# Mutating a minibinder against a DUF1254 protein

The target is a DUF1254 domain-containing protein from Rhodobacterales, or possibly one domain of it: MRLAFVPLLICLTTPALGQTPREALFPSDVACYLRYYNKEHMAKHPNQRVQEIQVGPDYDQWGDDVLALRIRVSLVNNFDNYFAVAYCDPAGAGLACAMEGDAGSFQLTTARDGAIKIDLGPDGMSFEGESGYMTIEGSKGDDRSFVMPPVPADSCP

The starting design is an 81-residue minibinder: MSNYSEEDVERAREAYREAREFAKSIGQPEGGLDFLNIEFDEDEFVEHWLEKYSETGSDSEAMANVMRIAQSDFFERLEAQ

The predicted pose of the binder on its target:
Amino acid sequence: MRLAFVPLLICLTTPALGQTPREALFPSDVACYLRYYNKEHMAKHPNQRVQEIQVGPDYDQWGDDVLALRIRVSLVNNFDNYFAVAYCDPAGAGLACAMEGDAGSFQLTTARDGAIKIDLGPDGMSFEGESGYMTIEGSKGDDRSFVMPPVPADSCP
Amino acid sequence: MSNYSEEDVERAREAYREAREFAKSIGQPEGGLDFLNIEFDEDEFVEHWLEKYSETGSDSEAMANVMRIAQSDFFERLEAQ
Repeated sequence: MRLAFVPLLICLTTPALGQTPREALFPSDVACYLRYYNKEHMAKHPNQRVQEIQVGPDYDQWGDDVLALRIRVSLVNNFDNYFAVAYCDPAGAGLACAMEGDAGSFQLTTARDGAIKIDLGPDGMSFEGESGYMTIEGSKGDDRSFVMPPVPADSCP
Repeated sequence: MSNYSEEDVERAREAYREAREFAKSIGQPEGGLDFLNIEFDEDEFVEHWLEKYSETGSDSEAMANVMRIAQSDFFERLEAQ
């Protein structure tokens, strides 16, 4: 006679999804997120200035206790790149991020299909570029949130 | 016509394979962000990648350029529906 020893339903491997927001948004501490808006989109959205936004870890500062992001923005009809660094802390299922130098804040959460969503704080986000200081407003206009698909991590410099 | 070295073409084809493996790794669902799921023709990818690579010498600028093109086509079709 056989004995189907069935201890197997004791898969006590709870799906141990102890995923921190850091692990969810930056698996293995490596990611690049990029959203580009083409000319037809920009023509339909006259209150949007941002044509491209790119986010990834600031690898020079990224560490066990430091969630530092490097952010790049370009604006419609402008060839300049604008850069900023932000420091983030866990906040619920996402990250609450403060721009270096009190230059604003944003929330960063997961979106569908591996994308992220950035929601600007009320003071917006300010950036440095070759042409000077630039601010995206968080309380009005069409630059208040961005849904950004993942792209291969080597797309971020 | 574009005259790229065999070495540069192979570099671009390797980048295409990397982009395909990346799309698989993020588990794209049906109707989601499927611009990464190789609806993008390999020869078209390689041409756009090499165009930017020849201008910049940068693998990351070349990959980002292809991603901009792929996103534009995808989101344009999505908005037209």

The site combines target strand residues, including L34, R35, Y36 and E52, with the loop residue D113 and a proline-rich stretch running from P149 to P157. The binder meets it mainly with helices 1, 2 and 4. Every structure and binding outcome here is computed, with no measurement behind it. Each design is built on the best so far, the working design, and compared with it.

## Design 1: P29N

The binder's loop residue P29 rests against target D113. Per the model, binding after P29N is about unchanged, so the starting design stays. The asparagine finds no lasting partner, which suggests that the proline's contact is worth little.

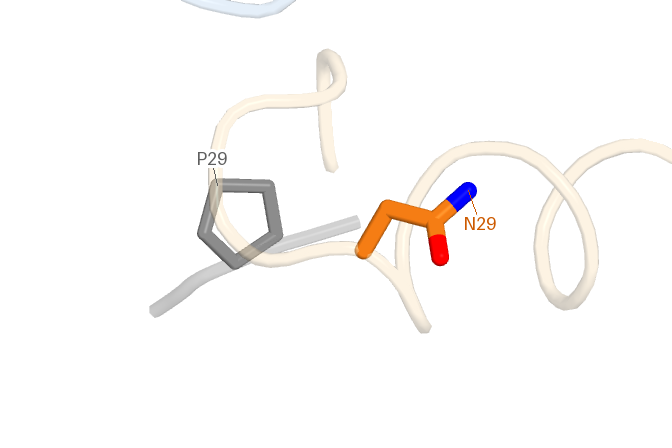
P29N with the old binder laid onto the new pose, the old side chain gray and the new one orange; target residues would be blue, but none is close enough to draw. Here and below, any dashes link polar atoms that lie close in one sampled model; a bond that most other predictions lack is treated as absent in the text.

## Design 2: L36T+Q71M

Binder L36, in helix 2, grazes target P150, while Q71, in helix 4, packs against target L34 and hydrogen-bonds to the backbone of L34 and Y36. For this variant, predicted affinity falls sharply, and both mutations are dropped. The model cannot place the binder reliably. Methionine lacks the amide for those hydrogen bonds, a plausible cause, though L36T may contribute.

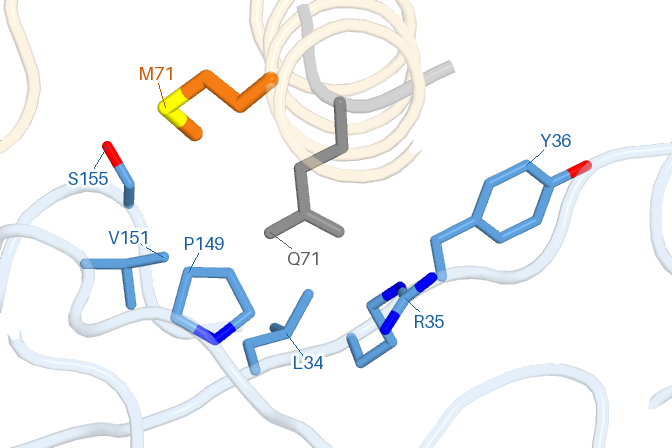
Q71M with target L34, R35 and Y36.

## Design 3: F22W

F22, in binder helix 1, lies against target P150, V151 and P152. The computed affinity with F22W roughly equals that of the working design, so phenylalanine stays. Tryptophan covers the same residues, apparently gaining nothing from its larger ring. Elsewhere, binder Q71 stops packing against target L34, and binder E79 loses a hydrogen bond to target H41.

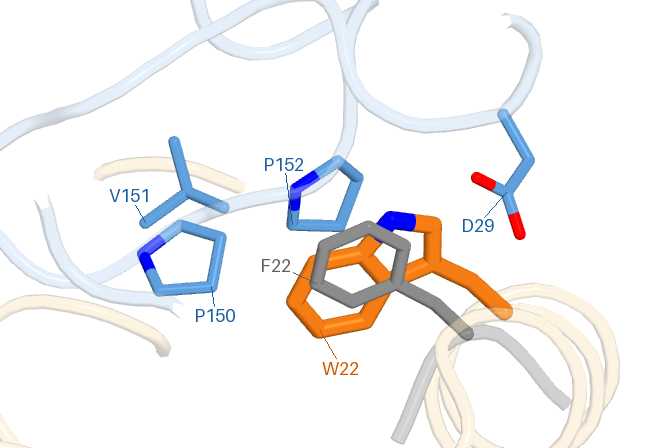
F22W beside target P150, V151 and P152.

## Design 4: R68N

R68, in binder helix 4, packs against target Y36 and forms a salt bridge with E52, despite the like charge of target R72 nearby. With R68N, the binder is expected to bind far worse, and arginine stays. No dependable pose emerges. A short, neutral asparagine probably replaces neither the charge pair nor the long stem lying against the tyrosine.

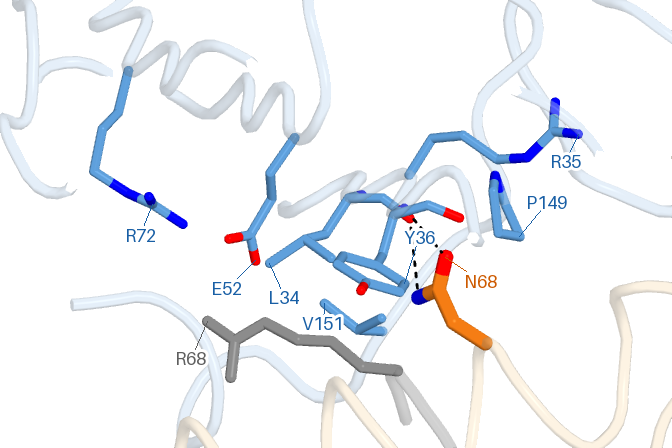
R68N with target Y36, E52 and R72.

## Design 5: G32D+M63Q

The binder's loop residue G32 brushes target D113, and M63, in helix 4, packs against target P152. Modelled binding moves downward, and neither mutation is kept. D32 makes no persistent contact, and Q63 sits against target S155 instead of the proline. An acid near D113 and a polar group in place of methionine could each be costly.

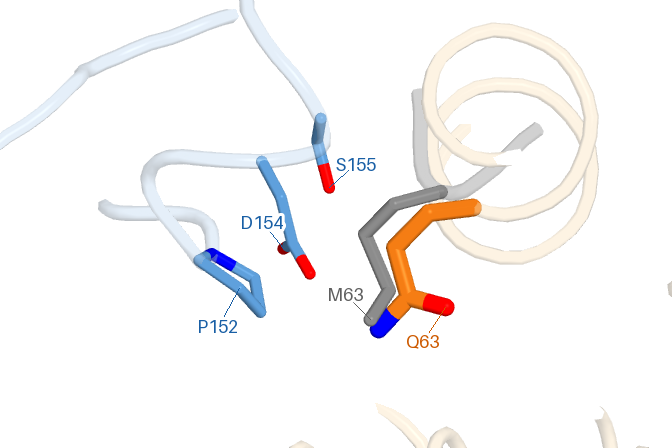
M63Q with target P152, D154 and S155.

## Design 6: R68I

This mutation again replaces the binder arginine that contacts target Y36 and E52. Predicted affinity falls, so it is not adopted. Isoleucine still packs against Y36 but cannot form the salt bridge. The loss is milder than with asparagine, suggesting that nonpolar packing and positive charge both count here.

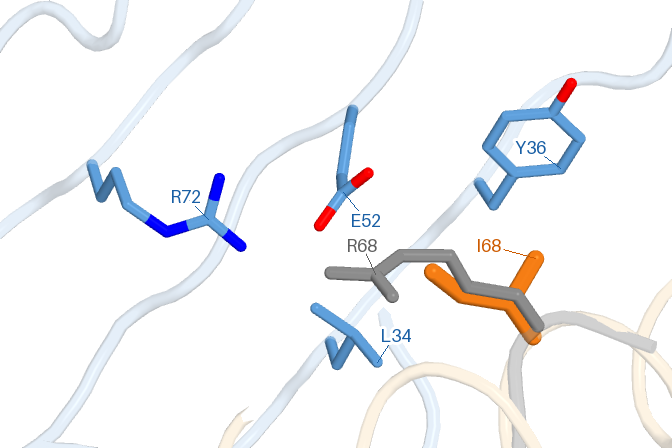
R68I with target Y36, E52 and R72.

## Design 7: F75Y+E76K

In binder helix 4, F75 packs against target R35 and P149, and E76 sits near the like charge of target E40. The pair's computed affinity exceeds that of the working design, and both mutations are carried forward. Y75 only skims target R35 and N38, while K76 lightly touches N38 and E40. With no gain in packing, relief of charge repulsion is the likelier explanation, though neither mutation is tested alone.

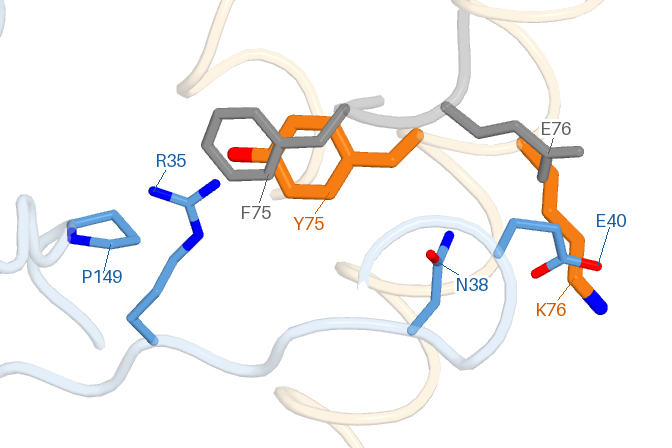
F75Y+E76K with target R35, N38, E40 and P149.

## Design 8: E18A

E18, in binder helix 1, lies close to another acid, target D154. With E18A, the binder is predicted to bind better, and this becomes the working design. Alanine hardly reaches D154, so the benefit probably comes from removing repulsion.

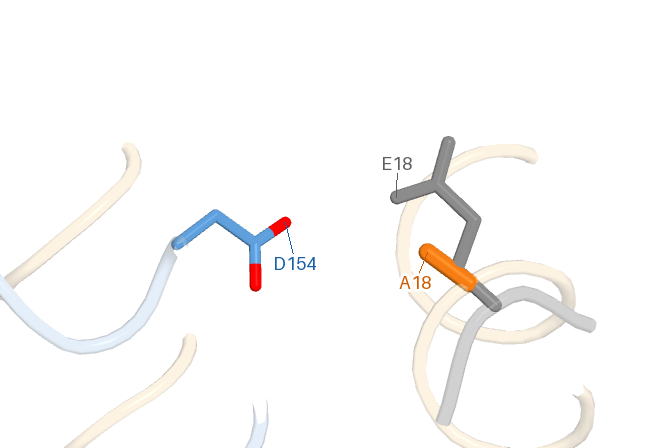
E18A beside target D154.

## Design 9: L33Y+F35L

In binder helix 2, L33 packs against target D113, P149 and P150, and F35 against P149 and V151. Per the model, binding weakens, and the pair is set aside. Y33 has no stable contact and L35 only grazes P149. The tyrosine may be too bulky, the leucine too small, or both.

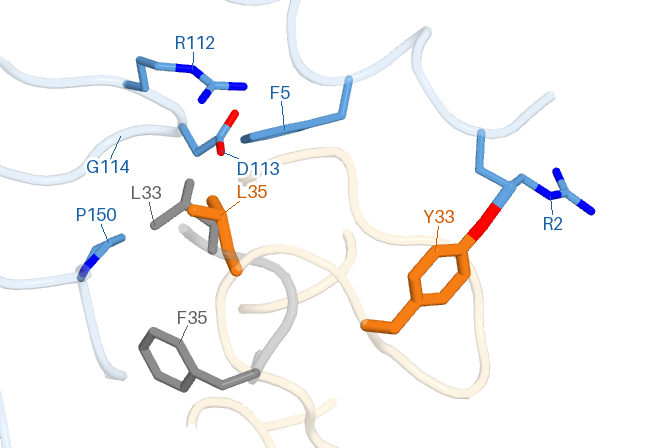
L33Y+F35L with the old binder laid onto the new pose, near target R112, D113, G114 and P150.

## Design 10: L36M+R68N

Binder L36 lightly touches target P150 and P152, and binder R68 contacts target Y36 and E52. Predicted affinity drops steeply, and neither mutation is kept. M36 packs against P152, while N68 touches Y36 and hydrogen-bonds to E52. Given the result for R68N alone, that neutral bond seems a poor substitute for the salt bridge.

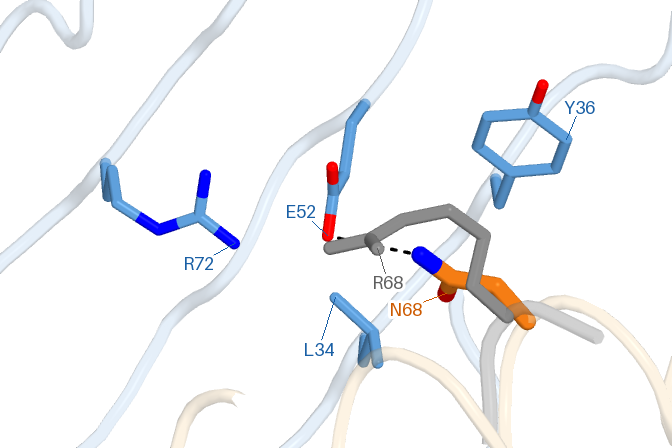
R68N with target L34, Y36, E52 and R72.

## Design 11: S25E+L36F

S25, in binder helix 1, has no regular target partner, and binder L36 skims target P150 and P152. The pair's computed affinity trails that of the working design, which stands. E25 finds no partner either, F36 just reaches P150, and binder Y75 gains packing against target R35. These contacts do not explain the decline.

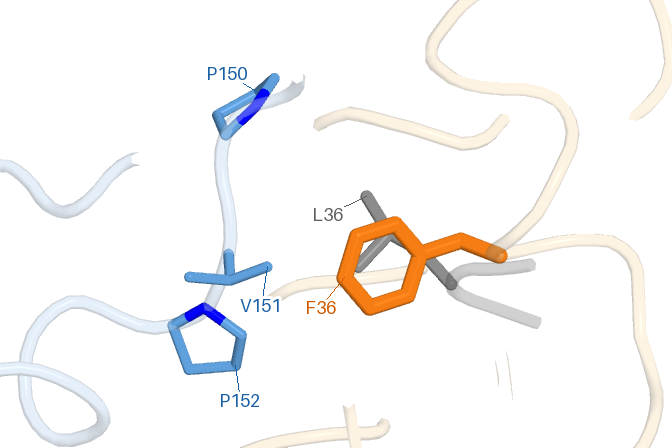
L36F near target P150, V151 and P152.

## Design 12: G32F+D59H

Binder G32 makes only glancing contact with target D113, as does D59, in helix 4, with target D154. The variant is expected to bind better, and both mutations join the working design. F32 packs against target R35, A115, V147 and P149, covering a largely nonpolar patch that glycine leaves open. H59 remains marginal but removes an acid near D154, and binder K76 now packs against target E40. The new ring looks like the main gain, though its share is not isolated.

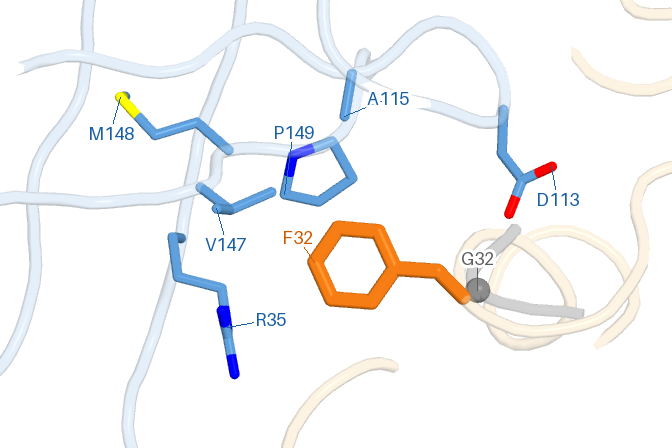
G32F with target R35, A115, V147 and P149.

## Design 13: F22W+Q71N

Binder F22 covers target P150 through P152, and binder Q71 hydrogen-bonds to the backbone of target L34 and Y36. Modelled binding moves far downward, and both mutations are discarded. The binder's placement becomes uncertain. Since F22W was tolerated earlier, suspicion falls on asparagine, which keeps the amide but may be too short to reach the strand.

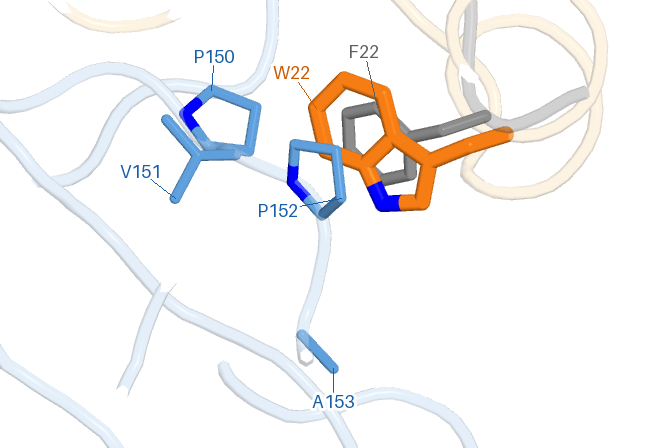
F22W with target P150 through A153.

## Design 14: L36E+E79I

Binder L36 brushes target P150, and E79, in helix 4, brushes target N38, E40 and K44. Predicted affinity falls, leaving the working design unchanged. Neither new side chain holds a contact. Binder F32 also loses target R35 and V147, and binder L33 loses D113, so a charge at position 36 may unsettle this part of the binder.

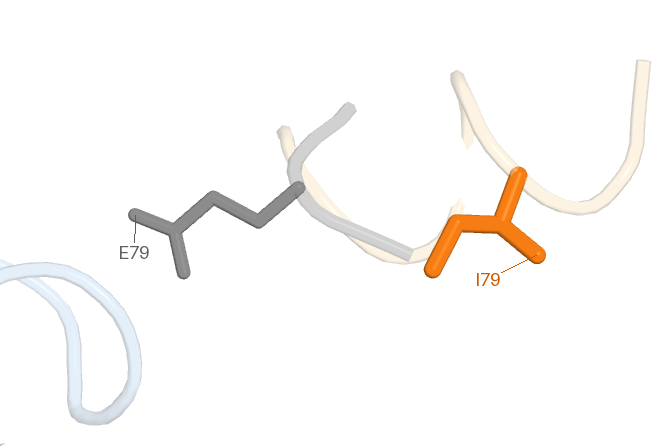
E79I with the old binder laid onto the new pose and no target residue close enough to draw.

## Design 15: F22W+F32Y

Binder F22 lies on target P150 through P152, and binder F32 on target R35, A115, V147 and P149. The computed affinity is below that of the working design, so both phenylalanines stay. W22 keeps the same partners, but Y32 retains only P149, and binder L33 and F35 pull away from that proline. The added hydroxyl may fit the nonpolar patch poorly, although W22 could share the blame.

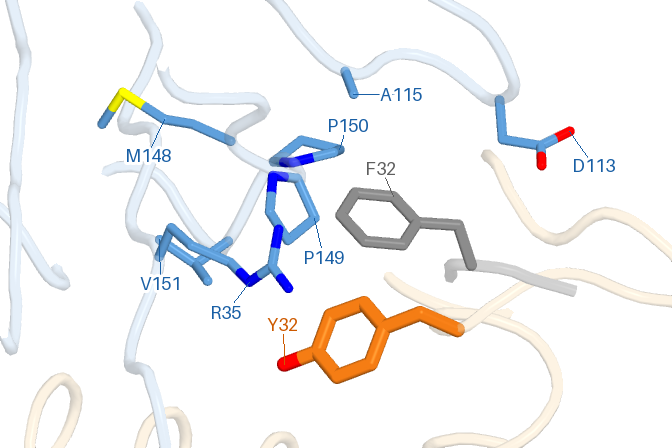
F32Y with target R35, A115 and P149.

## Design 16: Q71F

Here phenylalanine replaces the binder glutamine that bonds to the backbone of target L34 and Y36. The binder is predicted to bind far worse, and glutamine stays. No reliable pose is found. As with the methionine and asparagine variants, this points to a need for an amide at the right reach.

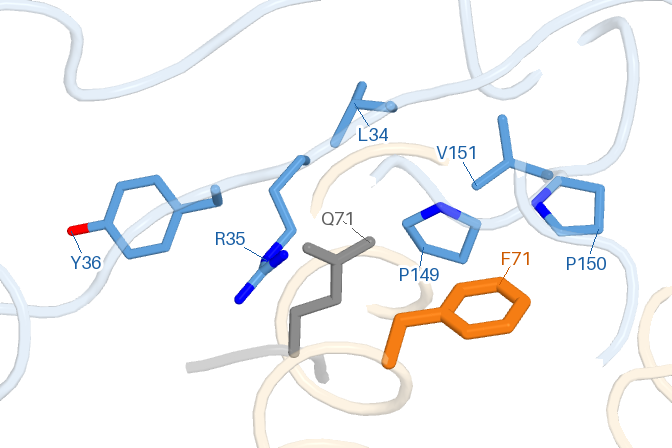
Q71F with target L34, R35 and Y36.

## Design 17: M63I

Binder M63 now packs against target P152, D154 and S155. Per the model, binding after M63I declines greatly, and methionine stays. Isoleucine keeps only S155, and binder F32 loses target R35, A115 and V147. Like glutamine before it, isoleucine misses P152, suggesting that this position needs both length and nonpolar character.

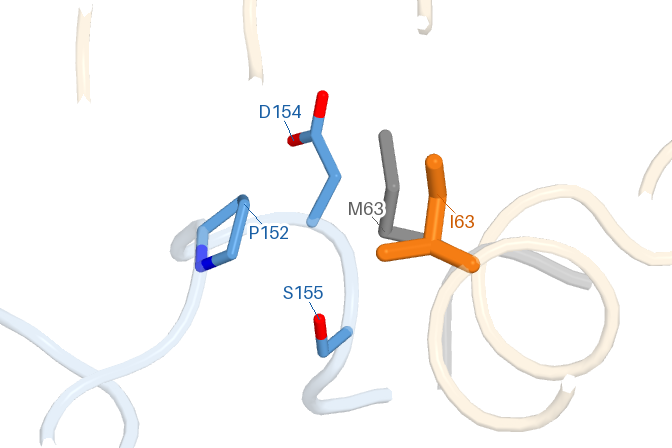
M63I with target P152, D154 and S155.

## Design 18: M67F+S72L

In binder helix 4, M67 packs against target V151 and P152, and S72 against target Y36. Predicted affinity falls sharply, and the pair is dropped. Both new residues keep those partners, and L72 adds target N38, yet binder F32 loses target R35, A115 and V147. Extra bulk at either position may lever the binder away from that patch.

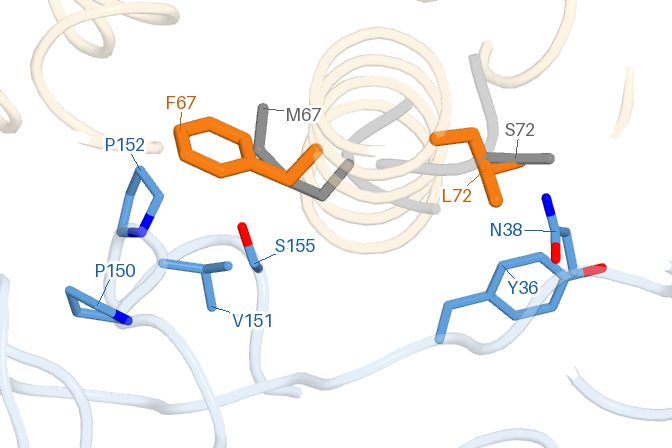
M67F+S72L with target Y36, N38, V151 and P152.

## Design 19: H59N+E79Q

Binder H59 grazes target D154, and binder E79 grazes target N38, E40 and K44. The pair's computed affinity trails the working design's by a wide margin, so neither mutation is kept. The model settles on no trustworthy pose, which such light contacts do not explain.

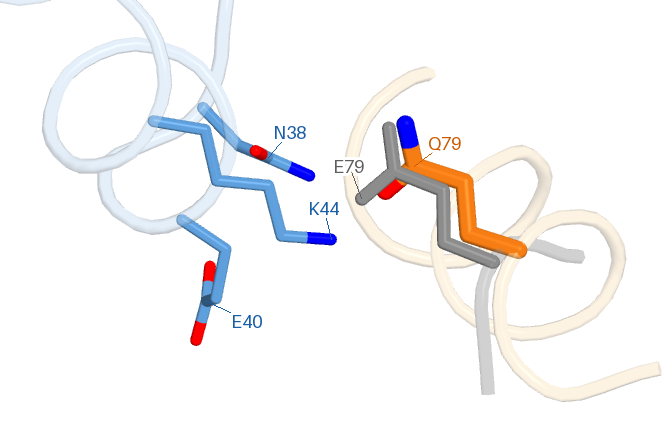
E79Q with the variant laid onto the earlier design's pose, near target N38, E40 and K44.

## The final design

Design 12 is the best overall, carrying E18A+G32F+D59H+F75Y+E76K: MSNYSEEDVERAREAYRAAREFAKSIGQPEGFLDFLNIEFDEDEFVEHWLEKYSETGSHSEAMANVMRIAQSDFYKRLEAQ

It is predicted to bind far better than the starting design, with a confidently modelled interface in which binder K76 forms a salt bridge with target E40.

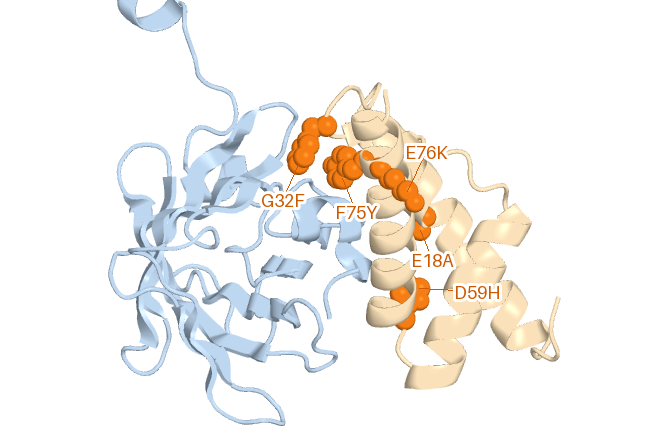
The final complex, with the target pale blue, the binder pale orange and the side chains that differ from the start as orange spheres.

## What this target wants

The predictions favor two polar anchors in binder helix 4: glutamine at 71, reaching the backbone of target L34 and Y36, and arginine at 68, lying against Y36 and pairing with E52.

They also favor nonpolar cover for target P149 through P152, supplied by binder F22, L33, F35, M63 and M67, with F32 extending it to target A115 and V147. Position 22 tolerates tryptophan in the starting design, but 63 does best with a long, flexible methionine. Variants with polar groups at 32, more bulk at 67 and 72, or a replacement for L36 all fare worse in the model, although each carries a second mutation.

At the rim, the predictions favor keeping binder acids away from target D154 and E40, with alanine at 18 and, less certainly because they arrive in pairs, histidine at 59 and lysine at 76.